Tuning a nanobody against a VOC family protein

A tryptophan sits in a strand near the start of the target, a VOC family protein from Bacteroidota, offering a broad aromatic surface to the binder, a 125-residue nanobody. Nothing here is measured in a lab: structures and outcomes alike are computed.

Target sequence: MEKKNYQLGQFVWADYATEQAEALKEFYKEVAGWKEHPIAMKDDAGDYQDYAMLTADNEAAGGVCHRRGVNSKIPSQWIMYIYAPDVDERLEKVLALGGKFIHGSKGKDDKYSFVIVEDPAGAVFGIGRME

Starting nanobody: QVQLVETGGGLVQTGGSLRLSCKASGRTFSLGDMGWFRQAPGKERDFVAKINLILNTTTYADSVKGRFTISRDNASNMVYLLMNNLKPEDTAVYYCAAGPFRPFGYNDEDEYDYWGQGTQVTVSS

This is the structural model for those sequences.
Amino acid sequence: MEKKNYQLGQFVWADYATEQAEALKEFYKEVAGWKEHPIAMKDDAGDYQDYAMLTADNEAAGGVCHRRGVNSKIPSQWIMYIYAPDVDERLEKVLALGGKFIHGSKGKDDKYSFVIVEDPAGAVFGIGRME
Amino acid sequence: QVQLVETGGGLVQTGGSLRLSCKASGRTFSLGDMGWFRQAPGKERDFVAKINLILNTTTYADSVKGRFTISRDNASNMVYLLMNNLKPEDTAVYYCAAGPFRPFGYNDEDEYDYWGQGTQVTVSS
């Protein structure tokens, strides 16, 4: 149905951009029992794959991604994302309250689909919308 | 490497219902997102609805919320668009689209790699 099941501030996704994506994908398959779903990616060096990881029952678990292309500037750690319907408005609040912008992606409407930020204590998290 | 084929278009009276189907074939195991766009004559192609195949979430354009329902058959790579309470302004060619998994904000047609040929929906007054 529509995305009314998401509430502002609810955790909705997590991913991890790493220099060791292929090895760590295998690590989490063993440790967490995850399965991989490949995501086709491309940068100036060519084609590669990032991974959406699923549980055995096909529930989404999180992403394991290369630090390449669009993800090249993302800090290498698990990053949890909260939902917000207006990411630009939330980013303004982050900056006004002493946080910092790290990375973001915009659509044709010049509005962010997601951002990655730091809180004032340096903790990294994301804010994303589902539409 | 992926082929999308729409079926189910046609002529229907105002207030009527129609169900569009989209079958994906080929190298479909890497698809993570499927959706519908529509294009009325002389207009740009507009987003209608999408379903995230990994998160199982759905997103709708405001103009169709409450009237249209997107759904999928997990086993068959089929995606459906049930269109209820149709209006003349819903008249358009409807296109199925598919692309890789993206967790956030992918209503733009540039985010979809594969497109069907389209199926005409005409809503008469």

Numbering runs sequentially along each chain, without an antibody scheme. The tryptophan is target W13, and the starting nanobody meets it with L55 in CDR2 and F101, P103 and F104 in CDR3. Each design adds edits to the incumbent, the best design so far, and is compared with it. Edits always name nanobody residues.

Problem: What happens with S30G in CDR1 and I54V in CDR2? S30 grazes target H37 and P38, while I54 rests against H37.

Solution: The predicted loss is large, and the starting design remains the incumbent. No reliable pose emerges, so new contacts cannot be read. Valine may be too short to cover the histidine, or glycine may loosen CDR1.

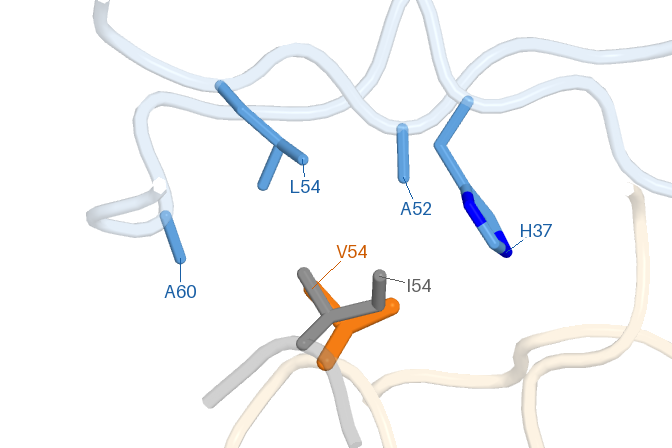
I54V near target H37, A52, L54 and A60, with the old side chain gray, the new one orange and target residues blue. Here and below, any dashes link polar atoms that lie close in one sampled model; only those that persist from model to model count as bonds in the text.

Problem: How do F29D in CDR1 and L55Q in CDR2 fare? F29 lies against target P38, and L55 against W13.

Solution: This design is predicted to bind more tightly and becomes the incumbent. D29 only brushes target H37 and P38, and Q55 lightly touches K4, V12, W13, A60 and M130. Both edits trade hydrophobic packing for faint contact, which does not explain the gain.

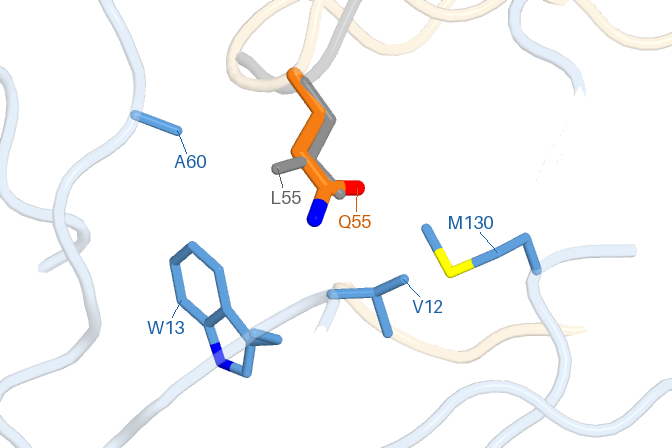
L55Q beside target V12, W13, A60 and M130.

Problem: What follows from L31D in CDR1 and F104L in CDR3? The backbone of L31 hydrogen-bonds to target H37, and F104 nestles among W13, Y81, S113, F114, G128 and M130.

Solution: Predicted affinity falls sharply, so both edits are dropped. The complex cannot be modelled with confidence. Leucine probably fills this aromatic pocket less well than a flat ring, though the new charge at 31 could also be responsible.

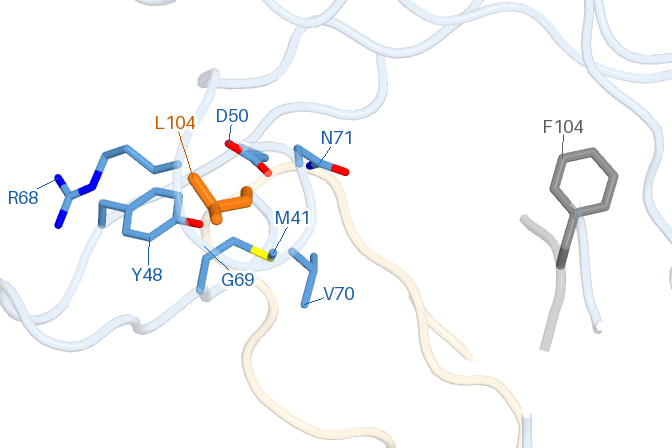
F104L, with the variant laid onto the earlier design's pose, and target M41, Y48, D50 and R68 to N71.

Problem: What do P100Y and N107H do in CDR3? P100 skims target I39 and A40, and N107 just reaches E131.

Solution: The design is predicted to bind much more weakly and is set aside. There is no trustworthy pose to inspect. Since the old residues make so little contact, they may matter for loop shape, which proline's ring restrains.

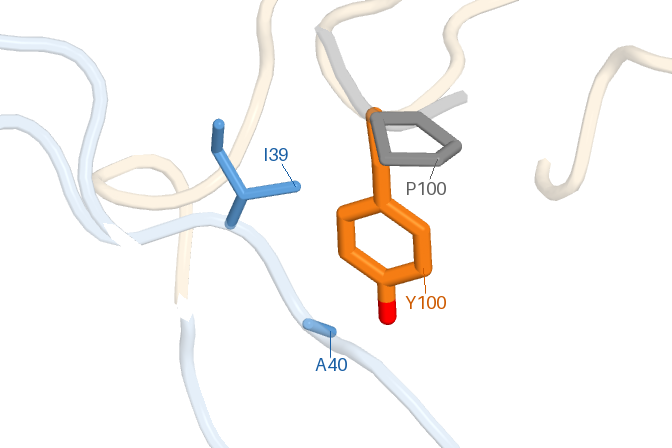
P100Y beside target I39 and A40.

Problem: What comes of N56R in CDR2 and G105S in CDR3? N56 packs against target M1, while G105 lightly touches S113, R129 and E131.

Solution: Predicted affinity rises, and both edits enter the incumbent. R56 keeps the M1 contact, hydrogen-bonds to the backbone of target N58 and forms a salt bridge with E59. The new serine only grazes S113. A long, positive side chain plausibly suits this acidic target loop, although the serine's share is unknown.

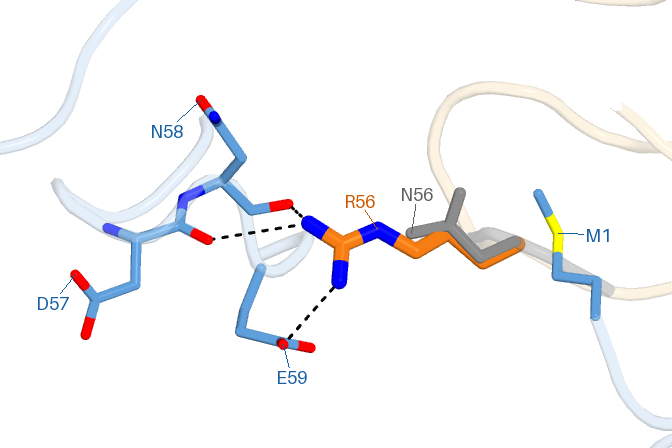
N56R with target M1, D57, N58 and E59.

Problem: How does the nanobody respond to Q55Y in CDR2 and Y106N in CDR3? Q55 brushes target V12, W13, A60 and M130. Y106 lies along target S105, K106, G107 and S113, hydrogen-bonding to S105 and the K106 backbone.

Solution: The result is a predicted loss, and the incumbent stays. Y55 packs against target W13, A52, L54 and A60 and hydrogen-bonds to the M53 backbone. N106 bonds to target S105, S113, R129 and the backbone of K106 and G107. Yet R56 loses its salt bridge, and F101 leaves target A52. The bulkier residue at 55 may shift its neighbours, offsetting the new contacts.

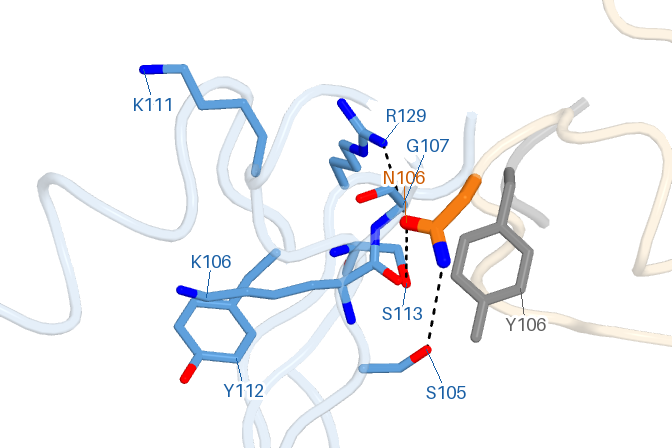
Y106N among target S105, K106, G107, S113 and R129.

Problem: What about F104W and Y106R, both in CDR3? F104 occupies the pocket around target W13, Y81 and F114, and Y106 is hydrogen-bonded to target S105 and K106.

Solution: This pair is predicted to bind more weakly and is not kept. W104 retains the pocket contacts and also reaches target R129. R106 rests on target K106 and G107 without the hydrogen bonds. The larger ring may be a poorer fit, or arginine may be unwelcome beside the target's lysines.

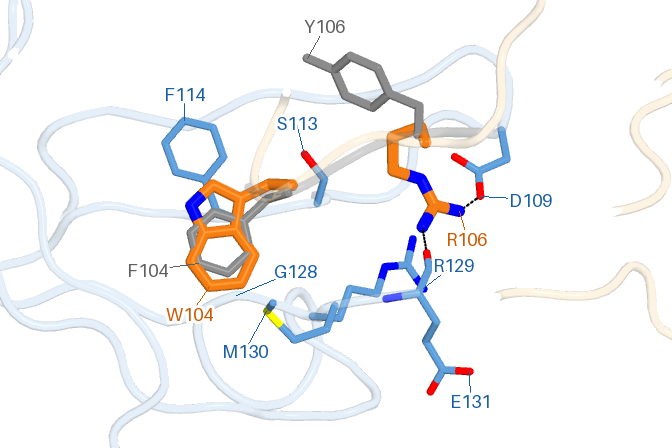
F104W and Y106R with target S113, F114, G128, R129 and M130.

Problem: What is the effect of L31G and G32L in CDR1? Both old residues sit at the fringe of target H37.

Solution: Predicted affinity falls, leaving the incumbent in place. G31 still grazes H37, while L32 finds no lasting contact. Elsewhere, T57 loses target K4, though E109 gains a salt bridge to target K108. These shifts give no clear explanation; moving the glycine may alter the loop's shape.

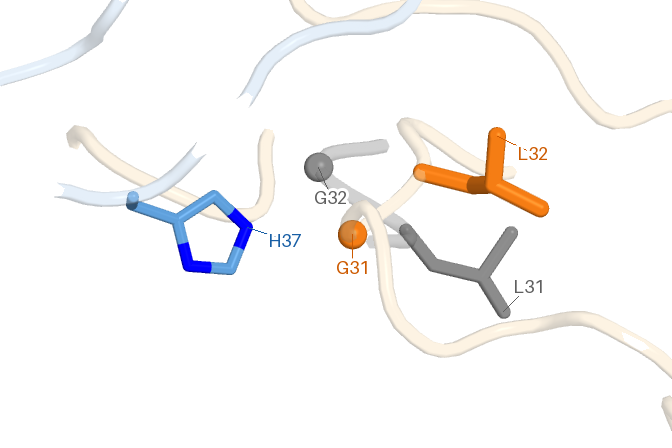
L31G and G32L next to target H37.

Problem: Where do Y106K and D108R in CDR3 lead? Y106 lines the target stretch from S105 to G107, and D108 packs against target K108 and hydrogen-bonds to its backbone.

Solution: They bring a predicted loss and are discarded. The lysine preserves the tyrosine's contacts, while R108 lies against target G107 and K108 without the backbone bond. That missing bond, along with added positive charge near target lysines, is a likely cause.

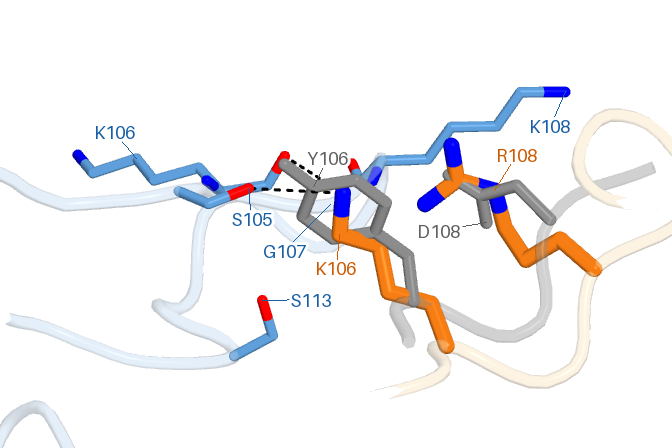
Y106K and D108R with target S105, K106, G107, K108 and S113.

Problem: How do Y106D and D108V play out at the same CDR3 positions? Again, Y106 touches target S105 to G107 and S113, and D108 holds the K108 backbone.

Solution: The nanobody is predicted to bind more weakly, so the incumbent stands. D106 forms a salt bridge with target R129, but V108 makes no steady contact and F104 slips off S113. Valine's side chain cannot hydrogen-bond, and the new bridge apparently fails to make up for what is lost.

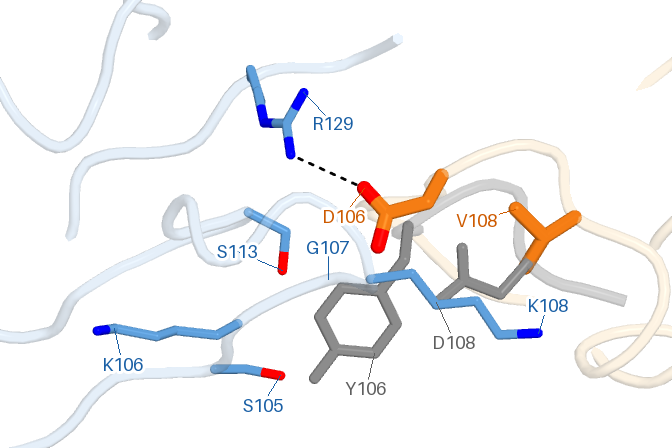
Y106D and D108V with target S105 to K108, S113 and R129.

Problem: What results from P103I and D108L in CDR3? P103 sits against target W13, and D108 engages target K108.

Solution: Predicted affinity falls steeply, and neither edit survives. I103 touches target W13 and M130, but F104 loses W13, and L108 has no stable partner. Proline may be what positions the neighbouring ring, although losing the aspartate probably contributes too.

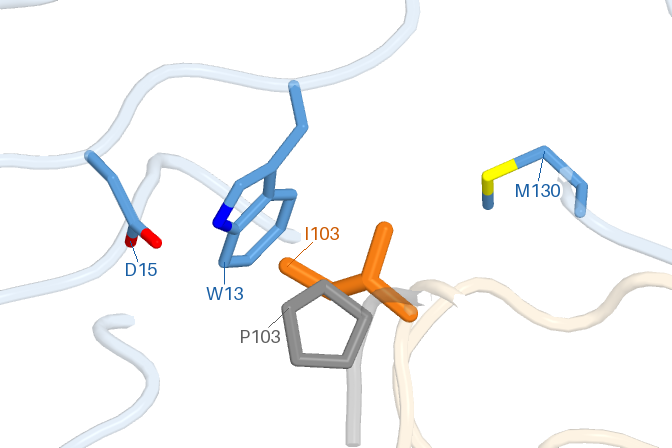
P103I near target W13, D15 and M130.

Problem: What happens with G32N in CDR1 and T58I in CDR2? G32 skims target H37, and T58 skims E2 and K3.

Solution: A large predicted loss leaves the incumbent unchanged. N32 still skims H37, I58 brushes target M1 and K3, and T57 loses K4. Such small contact changes do not account for the outcome. Position 32 may need a backbone shape that glycine adopts most easily.

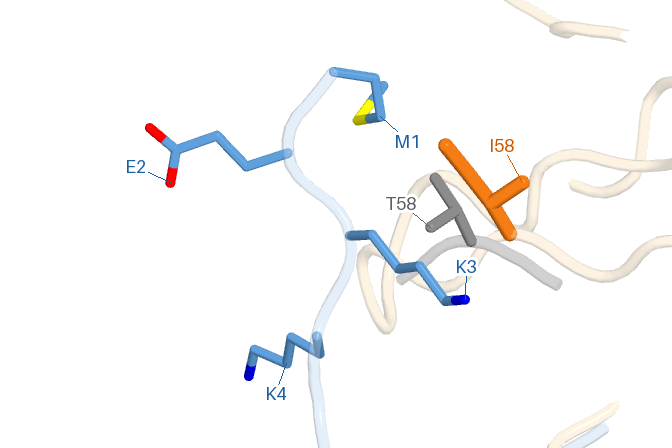
T58I beside target M1, E2, K3 and K4.

Problem: How do Q55L in CDR2 and Y106T in CDR3 fare? Q55 lightly touches target V12, W13, A60 and M130, while Y106 packs and hydrogen-bonds along target S105 to G107.

Solution: This design is predicted to bind more tightly and takes over as the incumbent. The restored leucine packs on target W13 again, and T106 rests only on G107. Hydrophobic cover for the tryptophan may help, and the tyrosine's hydrogen bonds appear dispensable here. Neither edit can be credited alone.

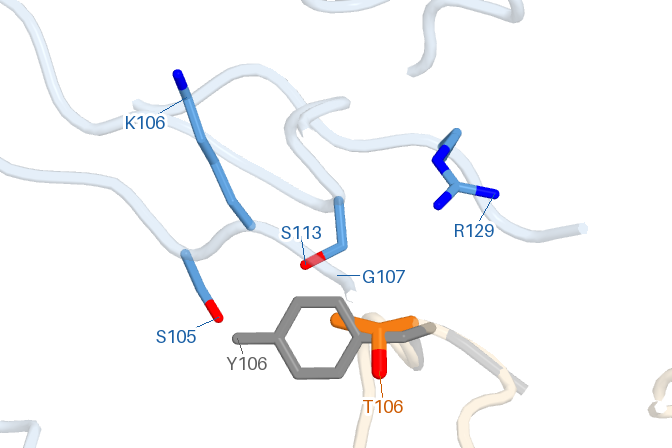
Y106T with target S105, K106, G107, S113 and R129.

Problem: What do I51A and I54S do in CDR2? I51 packs against target M1, and I54 against H37.

Solution: Predicted affinity falls a long way, and the edits are rejected. A51 loses steady contact, and S54 only grazes target N58, E59 and A60. R56 also loses M1 and its bond to the N58 backbone. The isoleucines' hydrophobic bulk probably helps seat the whole loop.

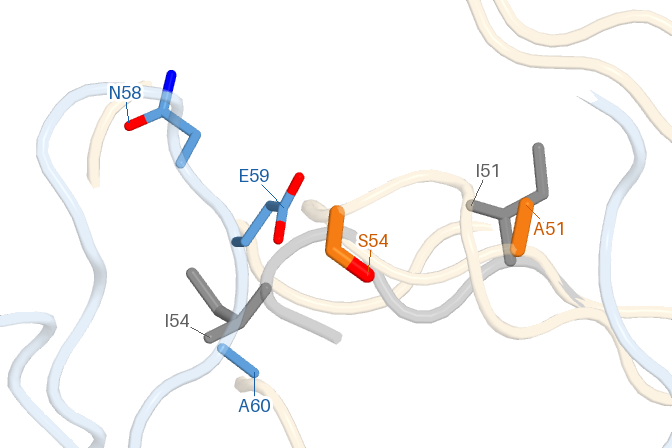
I54S and I51A, with the old binder laid onto the new pose, near target N58, E59 and A60.

Problem: What comes of P103G and F104N in CDR3? P103 touches target W13, and F104 contacts V12, W13, Y81, S113, F114, G128 and M130.

Solution: The design is predicted to bind far more weakly and is not carried forward. G103 makes a backbone hydrogen bond with target A40, and N104 lies against V70, away from the pocket. With neither a rigid proline nor an aromatic ring, the loop tip seems to lose its anchor.

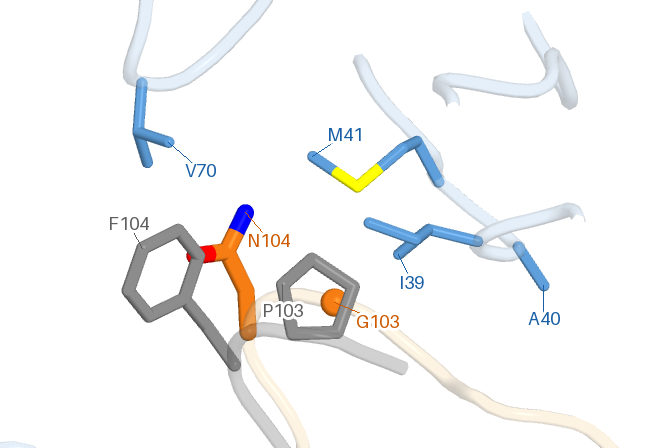
F104N and P103G, with the old binder laid onto the new pose, near target I39, A40, M41 and V70.

The best design overall comes from Q55L and Y106T. It differs from the start by F29D, N56R, G105S and Y106T, with position 55 back at leucine. Its modelled interface is confident, and it is predicted to bind much more tightly than the starting nanobody.

Final nanobody: QVQLVETGGGLVQTGGSLRLSCKASGRTDSLGDMGWFRQAPGKERDFVAKINLILRTTTYADSVKGRFTISRDNASNMVYLLMNNLKPEDTAVYYCAAGPFRPFSTNDEDEYDYWGQGTQVTVSS

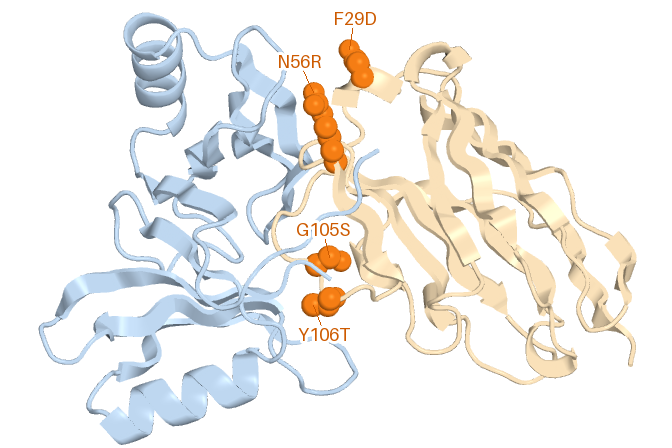
The whole final complex, with the target pale blue, the nanobody pale orange and side chains that differ from the start as orange spheres.

The predictions favor a hydrophobic core around target W13: nanobody L55, F101 and a rigid P103 against the tryptophan, and F104 in the pocket it forms with Y81, F114 and M130. In CDR2, they favor isoleucines at 51 and 54, covering target M1 and H37, and an arginine at 56 reaching E59. In CDR3, they favor a small threonine at 106 and acidic residues at 108 and 109 facing target K108.

Edits always came in pairs, so each preference is an inference. With that caution, the predictions argue against shrinking the isoleucines, replacing P100, P103, F104 or G32, giving up D108, or adding positive charge beside the target's lysines. Extra contacts alone are no guarantee of a predicted gain.